User: Here are a target, a helix-turn-helix transcriptional regulator from Lactobacillaceae, and a nanobody designed against it.

Target: MQDSSAFNIKSARVKAGFSQEQMANKLKMSRQTYREYENGRRVFRVDKAWEFSCLCNIPFKQIIFFEDNYTSSVVMKRKEQLECTK

Starting nanobody: QWQLVESGGGLVQAGGSLRLSCTASGFTFSRAQMGWYRQTAGNEREWVAWINLYGSTNYADSVKGRFTISRDNAKNTVYLQMNSLKPEDTAVYYCAAQVFDSRRGRFYDYWGQGTPVTVSS

Predicted structure:
């Protein structure tokens, strides 16, 4: 059985109902910069990845931020502020 | 010590309703993203519903329109209202909480022990 709840960055945004422009605005970046994350040319740092999961309302563990599955390997040890936007 | 305690599971007829509750302690509830997973025998846990710090929600496609998640920060409790239940919803339902502690740079993943739900046809 495929895990129907697994998302990449694009499918998470679409599931949450945001356009690329809306998501870019919420993450405080340009639409063009945001597309680089969706296309895999940039990789979110953990604080932005957490913020993205909060904005999408999808569990952090259900979103694949890297092809080699680093985000599913559990504990992140960074001293970065992470807040969800309303 | 942190704790997540689920309640409200049981046996219900198809088409019926149940309300699950999950009461949290030992971590800062208002900073947690929370939700529900479920597991049938022989399968991996399946995400069901999620709610962020501000009350915004999202759902797995299989339950959208039938299940509603909500939270009450004053009671440290998250709820799952399950309507129009189907035999396919039979599973053990787990409360889950995820917290990112920016001071320590740590991600915390908390799980309850599960509450069984059986939907009879």
């Amino acid at each position: 059985m495929q895990d129907s709840s697994a998302f990449n960055i694009k499918s998470a945004r679409v599931k949450a109902g945001f356009s690329q422009e809306q998501m870019a605005n919420k993450l405080k970046m340009s639409r063009q910069t945001y597309r680089e994350y969706e296309n895999g040319r940039r990789v979110f740092r953990v604080d932005k990845a957490w913020e993205f999961s909060c904005l999408c309302n999808i569990p952090f563990k259900q979103i694949i931020f890297f092809e080699d599955n680093y985000t599913s390997s559990v504990v992140m040890k960074r001293k970065e502020q992470l807040e969800c936007t309303k | 010590q942190w704790q997540l305690v689920e309640s409200g599971g049981g046996l219900v007829q198809a088409g019926g309703s149940l309300r699950l509750s999950c009461t949290a302690s030992g971590f800062t509830f208002s900073r947690a993203q929370m939700g529900w997973y479920r597991q049938t025998a022989g399968n991996e846990r399946e995400w069901v519903a999620w709610i962020n710090l501000y009350g915004s929600t999202n759902y797995a496609d299989s339950v959208k329109g039938r299940f509603t998640i909500s939270r009450d920060n004053a009671k440290n409790t998250v709820y799952l209202q399950m309507n129009s239940l189907k035999p396919e919803d039979t599973a053990v339902y787990y409360c889950a909480a995820q917290v990112f502690d920016s001071r320590r740079g740590r991600f915390y993943d908390y799980w309850g022990q599960g509450t069984p739900v059986t939907v009879s046809s």

Where does the nanobody sit?

Model: The structures and binding outcomes here are all computed, not measured. Numbering runs sequentially along each chain, without an antibody scheme.

The starting binder covers the target's Trp50 and the stretch from Asn57 to Gln62. Binder Gln33 in CDR1 and Gln98, Phe100 and Phe107 in CDR3 gather around that tryptophan. The binder's own Trp50, in CDR2, and its framework residues Tyr37 and Trp47 lie against target Pro59. Binder Asp61 and Asp109 form salt bridges with target Lys15 and Lys61, respectively.

User: Taking the start as the current lead, how should the W50V mutant rank?

Model: Below the lead in predicted binding. The binder's Trp50 rests against target Asn57, Ile58 and Pro59, and with valine no reliable pose emerges. The small side chain probably cannot cover the surface that the broad ring does.

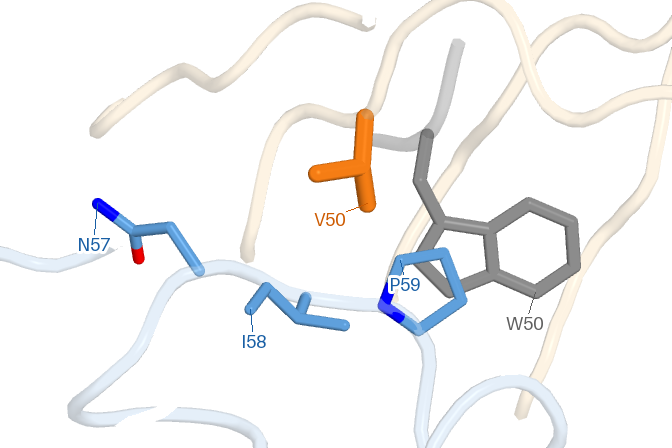
W50V beside target Asn57, Ile58 and Pro59, with the old side chain gray, the new one orange and target residues blue. In every panel, a dashed line is a polar contact in that particular model; the discussion ignores those that don't recur across predictions.

User: Were the binder to carry Q33D, how would it fare?

Model: Likely worse than the current lead. Binder Gln33 touches target Trp50 and Cys54 and hydrogen-bonds to Ser53. The mutant cannot be placed with confidence. Aspartate is shorter and charged, so it may fall short of the serine and suit the nonpolar neighbors poorly.

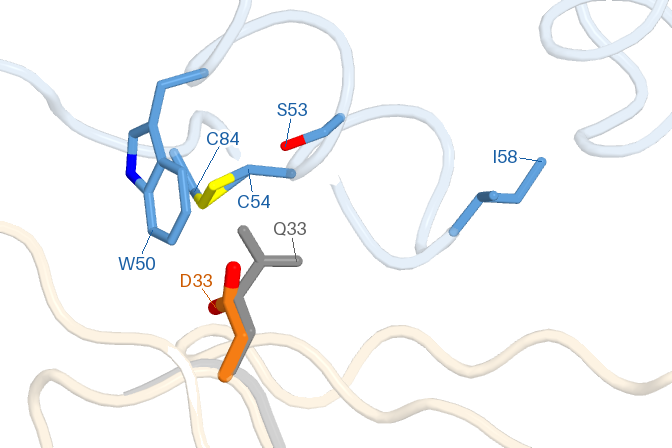
Q33D laid onto the earlier pose, near target Trp50, Ser53 and Cys54.

User: Is Q98N with D109L an upgrade?

Model: No, the pair is a predicted downgrade. In the lead, Gln98 lies against target Trp50 and Pro59 and hydrogen-bonds to the Phe60 backbone, while binder Asp109 pairs with target Lys61. The mutant's placement is uncertain. Shortening the amide or removing the charge could each hurt, and this mutant cannot separate them.

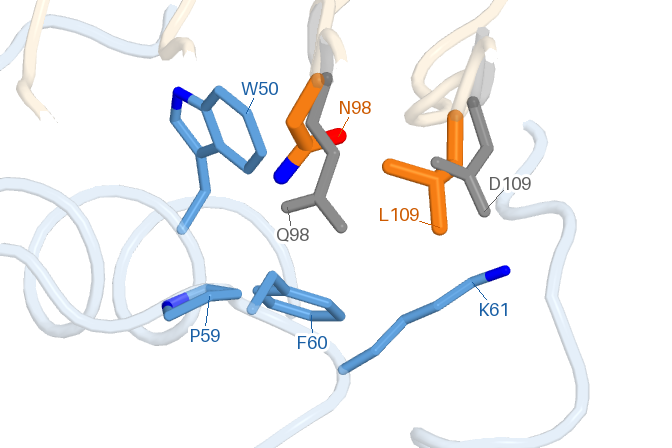
Q98N and D109L laid onto the earlier pose, with target Trp50, Pro59, Phe60 and Lys61.

User: Can you tell me whether Q98E damages the interface?

Model: No, predicted binding benefits greatly. Glu98 keeps the glutamine's contacts, and adds packing against target Phe60, a hydrogen bond to the Lys61 backbone and a salt bridge with that lysine. The same reach with a negative charge seems well suited to backbone NH groups beside a positive side chain. This mutant becomes the current lead.

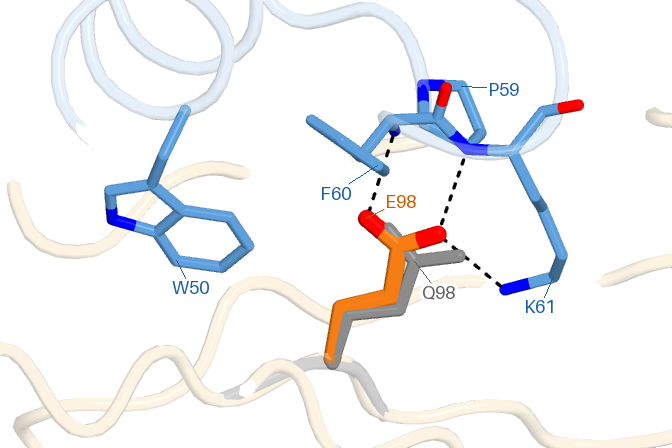
Q98E with target Trp50, Pro59, Phe60 and Lys61, the old binder laid onto the new pose.

User: Where should F107Y rank against that lead?

Model: Below it, by prediction. Binder Phe107 contacts target Trp50, Phe60 and Arg78. The mutant docks differently, with Tyr107 against target Met29 and Lys48 and its backbone bonded to that of Lys28. The added hydroxyl may fit the old site poorly, but the changed pose obscures the cause.

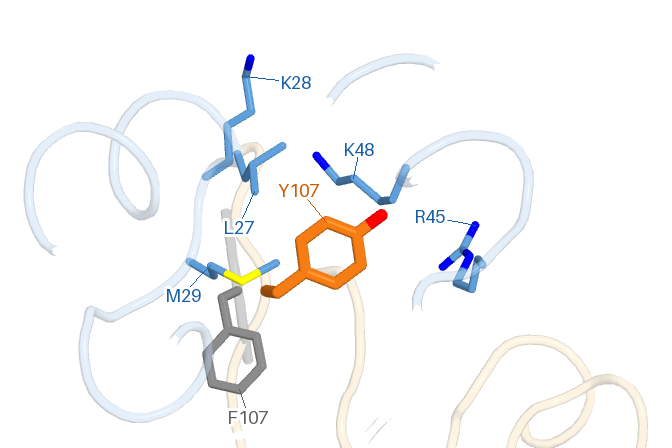
F107Y near target Lys28, Met29 and Lys48, the old binder laid onto the new pose.

User: How would the binder fare with F100H?

Model: It is expected to fare far worse. Binder Phe100 sits against target Val46, Asp47 and Trp50, and histidine leaves no dependable pose. In this lead, a more polar ring may be a poor partner for the valine and tryptophan.

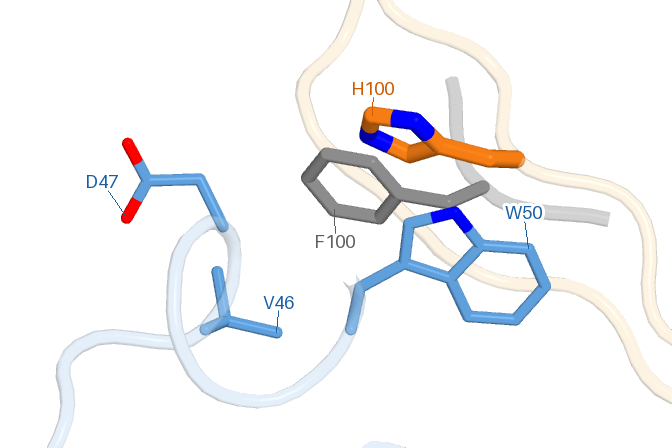
F100H laid onto the earlier pose, beside target Val46, Asp47 and Trp50.

User: Is R106V an upgrade over the current lead?

Model: No, it is modelled as a sideways move. Arg106 in CDR3 only grazes target Cys84, and valine merely brushes Val75 and Lys77, suggesting that neither contributes much. Binder Phe107 gains contact with target Val46, but the lead stays unchanged.

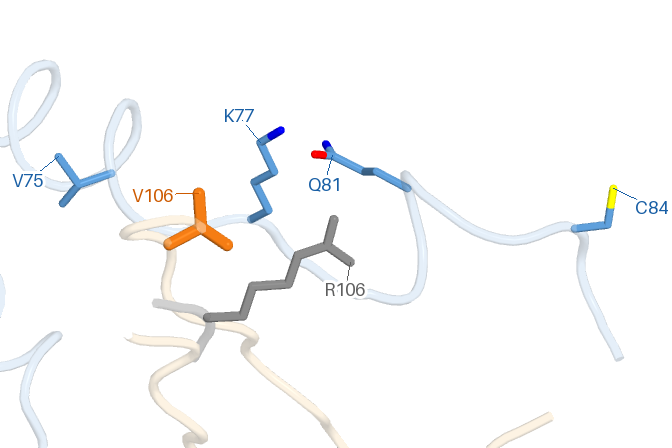
R106V with target Val75, Lys77 and Cys84.

User: Does E98P damage the interface?

Model: Yes, predicted binding suffers badly, and the binder's position becomes unclear. Proline cannot reproduce Glu98's salt bridge with target Lys61 or its hydrogen bonds to the backbone of Phe60 and Lys61. Its ring may also distort the base of CDR3.

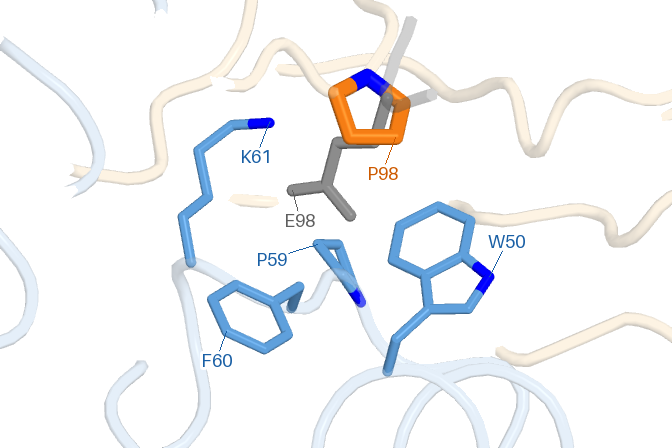
E98P laid onto the earlier pose, with target Trp50, Pro59, Phe60 and Lys61.

User: How should the Y108L mutant rank?

Model: Level with the lead in predicted binding. The pose shifts, but neither tyrosine nor leucine at this CDR3 position keeps a consistent contact with the target, which probably explains the tolerance. The mutation is not kept.

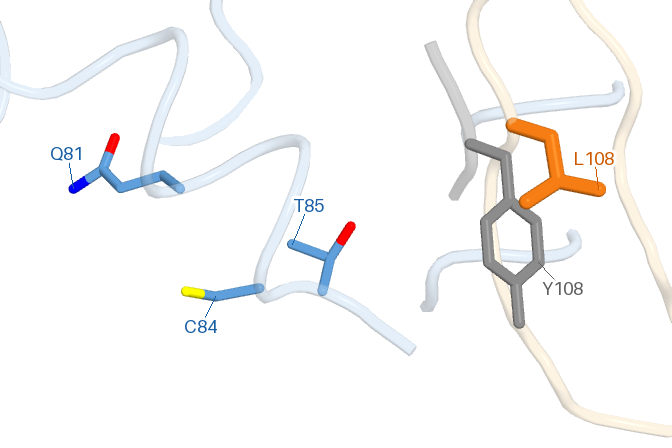
Y108L with target Gln81, Cys84 and Thr85.

User: Were the binder to carry D109Y, how would it do?

Model: Far worse, the prediction says. Binder Asp109 lies against target Lys61 and forms a salt bridge with it, whereas the mutant has no trustworthy pose. Tyrosine removes the charge and adds bulk, and either could be responsible. The earlier double mutant also lacks this aspartate, consistent with a role for its charge.

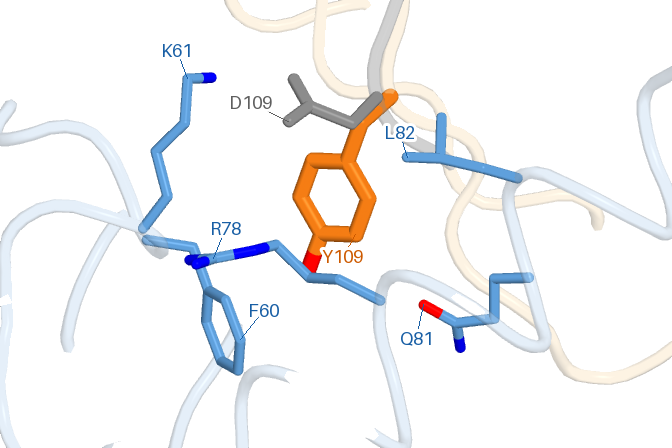
D109Y laid onto the earlier pose, near target Phe60, Lys61 and Arg78.

User: Is F107V an upgrade?

Model: Yes, it is a predicted upgrade. The phenylalanine's contacts with target Trp50, Phe60 and Arg78 disappear, and valine finds no lasting partner. The pose shifts, with binder Trp47 losing its packing against target Gln62, and binder Asn58 against target Lys15. These losses do not explain the gain, though removing the ring may let the binder settle differently. The current lead now carries Q98E and F107V.

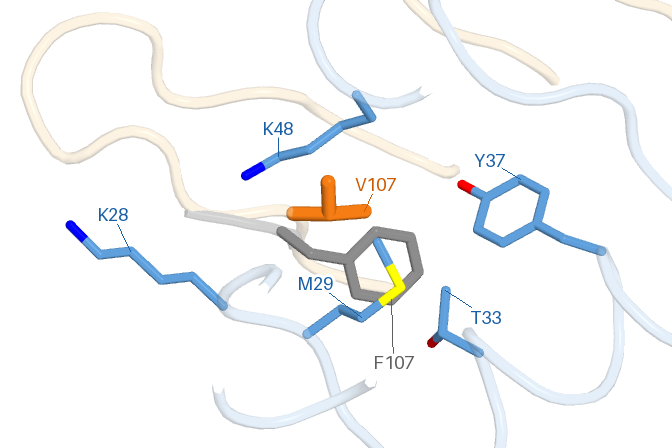
F107V near target Lys28, Met29, Tyr37 and Lys48, the old binder laid onto the new pose.

User: Would F100L damage this interface?

Model: No, binding is expected to hold. In this lead, Phe100 only skims target Asp47. Leucine nestles against target Val46 and Trp50 in a shifted pose, and binder Trp47 regains target Gln62. The added contacts bring no clear advantage, so the lead stands.

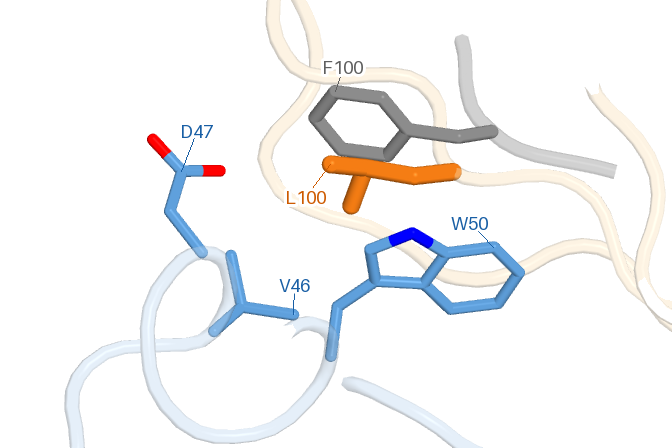
F100L with target Val46, Asp47 and Trp50, the old binder laid onto the new pose.

User: Where does Y54M rank against the current lead?

Model: About level, as computed. Tyr54 in CDR2 has no persistent target contact here, while methionine reaches target Tyr70 as the pose shifts. Methionine often sits well against aromatic rings, but this contact appears to add little, and the mutation is not carried forward.

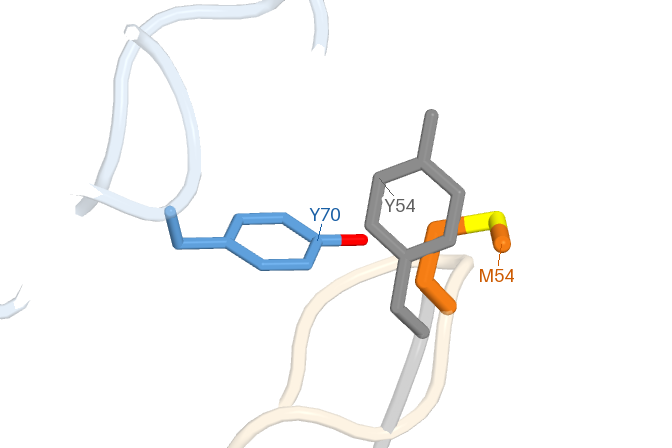
Y54M beside target Tyr70.

User: How would the binder fare with F100H and R106D together?

Model: Better than the lead, in the prediction. Beforehand, binder Phe100 hardly reaches target Asp47 and binder Arg106 has no regular partner. In the shifted pose, His100 lies against target Arg45 and Lys48, and Asp106 against target Lys28. Binder Gln33 gains a hydrogen bond to the target's Val43 backbone and binder Asn52 gains one to target Glu67, although binder Arg31 approaches the like-charged target Arg45.

Swapping arginine for aspartate plausibly suits this positive surface, but neither mutation can be credited alone. F100H by itself ranks far worse in the earlier lead with Phe107, so its effect may depend on its neighbors and the pose. Both mutations join the current lead.

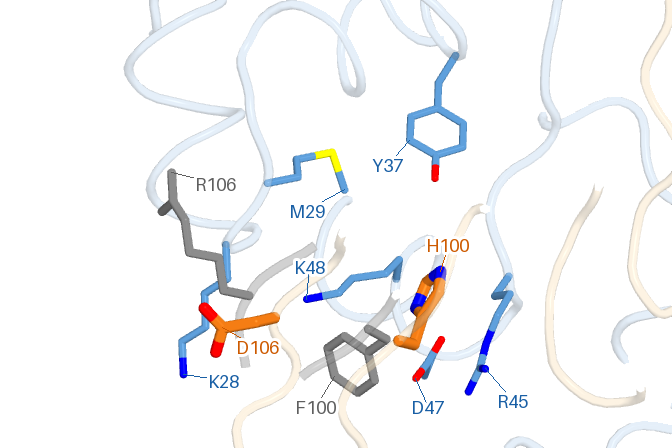
F100H and R106D with target Lys28, Arg45, Asp47 and Lys48.

User: Is V107N an upgrade on that?

Model: No, it is a large predicted downgrade. Binder Val107 now tucks against target Met29 and Lys48, with a backbone-to-backbone hydrogen bond to Lys28. Asparagine keeps that bond and the Met29 contact but loses Lys48. Elsewhere, binder Gln33 loses contact with target Arg45, while binder Tyr54 gains packing against target Val46. A polar amide probably suits the methionine and the lysine's hydrocarbon stem less well than valine does.

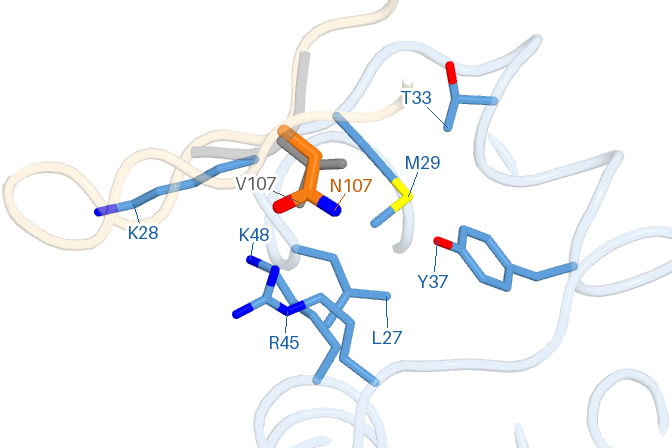
V107N among target Lys28, Met29, Arg45 and Lys48.

User: Can you tell me whether W50F harms the interface?

Model: No, modelled binding holds. The binder's Trp50 now leans on target Arg42, and phenylalanine contacts Arg41, Arg42 and Val43. However, binder Leu53 loses target Arg45, and binder Tyr54 loses its hydrogen bond to the target's Val46 backbone and its contact with Glu67. The gains and losses may cancel. An aromatic ring seems sufficient here, and the lead keeps tryptophan.

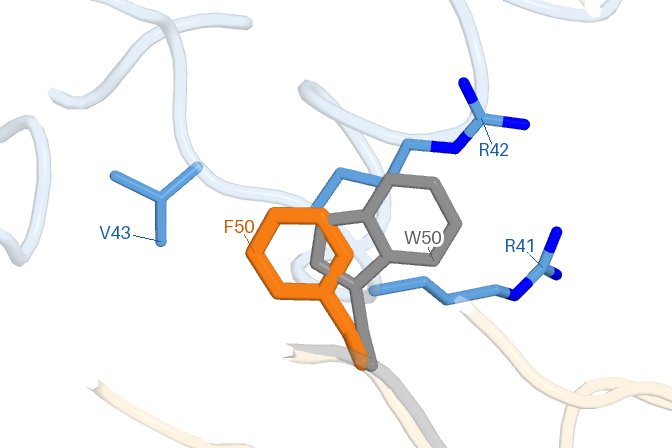
W50F against target Arg41, Arg42 and Val43.

User: How should V107F be ranked?

Model: Far below the current lead in predicted binding. Restoring the starting phenylalanine leaves no well-defined pose. Valine fits against target Met29 and Lys48 while its backbone bonds to Lys28, and a large ring may crowd that arrangement. Tyrosine reaches the same residues in an earlier mutant, yet also ranks below its lead.

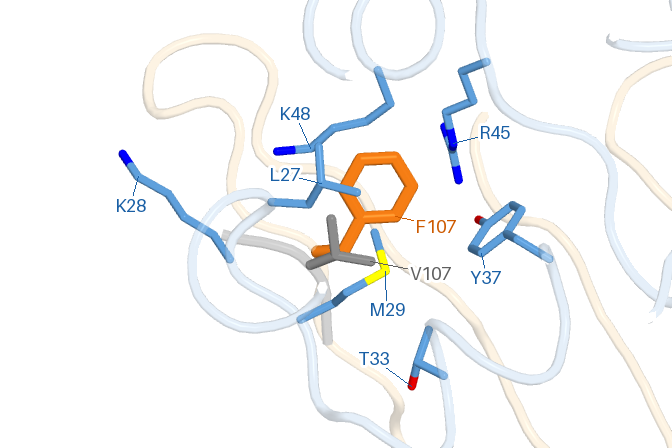
V107F laid onto this patch of target Lys28, Met29 and Lys48.

User: Were the binder to carry R104Q, how would it fare?

Model: Likely on par with the lead. Arg104 in CDR3 hydrogen-bonds to target Lys28 through its backbone, and glutamine does the same. The side chain therefore seems to matter little, and arginine stays.

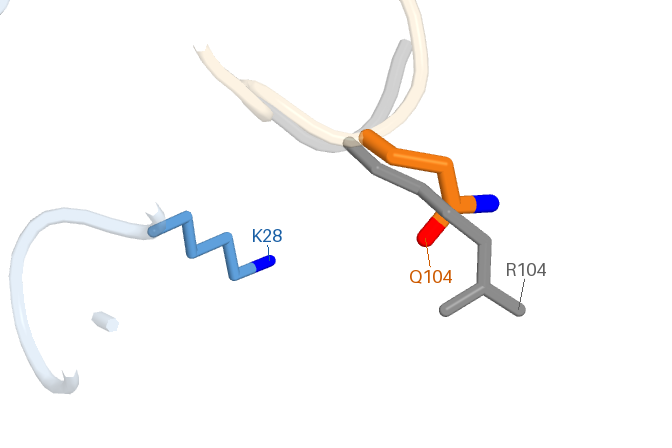
R104Q beside target Lys28.

User: Is R31D an upgrade?

Model: No, it is a predicted sideways move. Arg31 in CDR1 makes a backbone hydrogen bond to target Arg45, with their positive charges close together. Aspartate keeps the bond and removes the like-charge pairing, but forms no salt bridge. Any repulsion was probably mild, and the lead is unchanged.

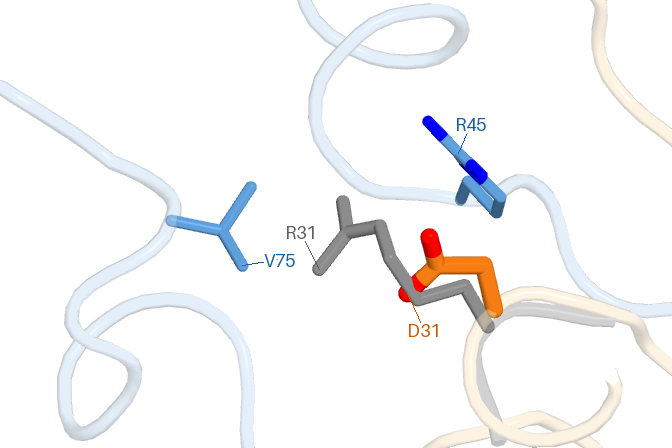
R31D with target Arg45 and Val75.

User: Which design is best overall?

Model: The one carrying Q98E, F100H, R106D and F107V. Its predicted binding is far better than the start's, and its interface is modelled with confidence.

Final nanobody: QWQLVESGGGLVQAGGSLRLSCTASGFTFSRAQMGWYRQTAGNEREWVAWINLYGSTNYADSVKGRFTISRDNAKNTVYLQMNSLKPEDTAVYYCAAEVHDSRRGDVYDYWGQGTPVTVSS

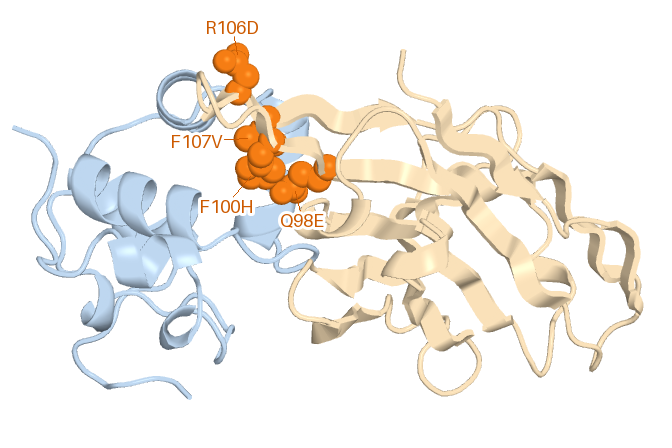
The final complex, with the target pale blue, the binder pale orange and the side chains changed by Q98E, F100H, R106D and F107V as orange spheres.

User: What does this target want from a binder?

Model: The predictions favor a different surface from the starting one, a largely positive patch around target Lys28, Arg42, Arg45 and Lys48, met by an acidic CDR3. Binder Glu98 and Asp109 both form salt bridges with target Arg42, and hydrogen-bond to target Tyr37 and Thr33, respectively. Binder position 107 does best with small, nonpolar valine against target Met29 and Lys48. Binder His100 and Asp106 are favored as a pair.

Around that core, the predictions favor an aromatic ring at binder position 50, against target Arg42. Hydrogen bonds support it, from binder Gln33 to the target's Val43 backbone, from binder Asn52 and Ser56 to target Glu67, and from binder Tyr37 to target Glu36 and Arg42. Binder positions 31, 54, 104 and 108 tolerate the substitutions tried.

The predictions argue against an aromatic ring or asparagine at 107. They also disfavor proline at 98, tyrosine at 109, valine at 50 and aspartate at 33, though those comparisons come from the earlier pose and may not carry over fully to the final one.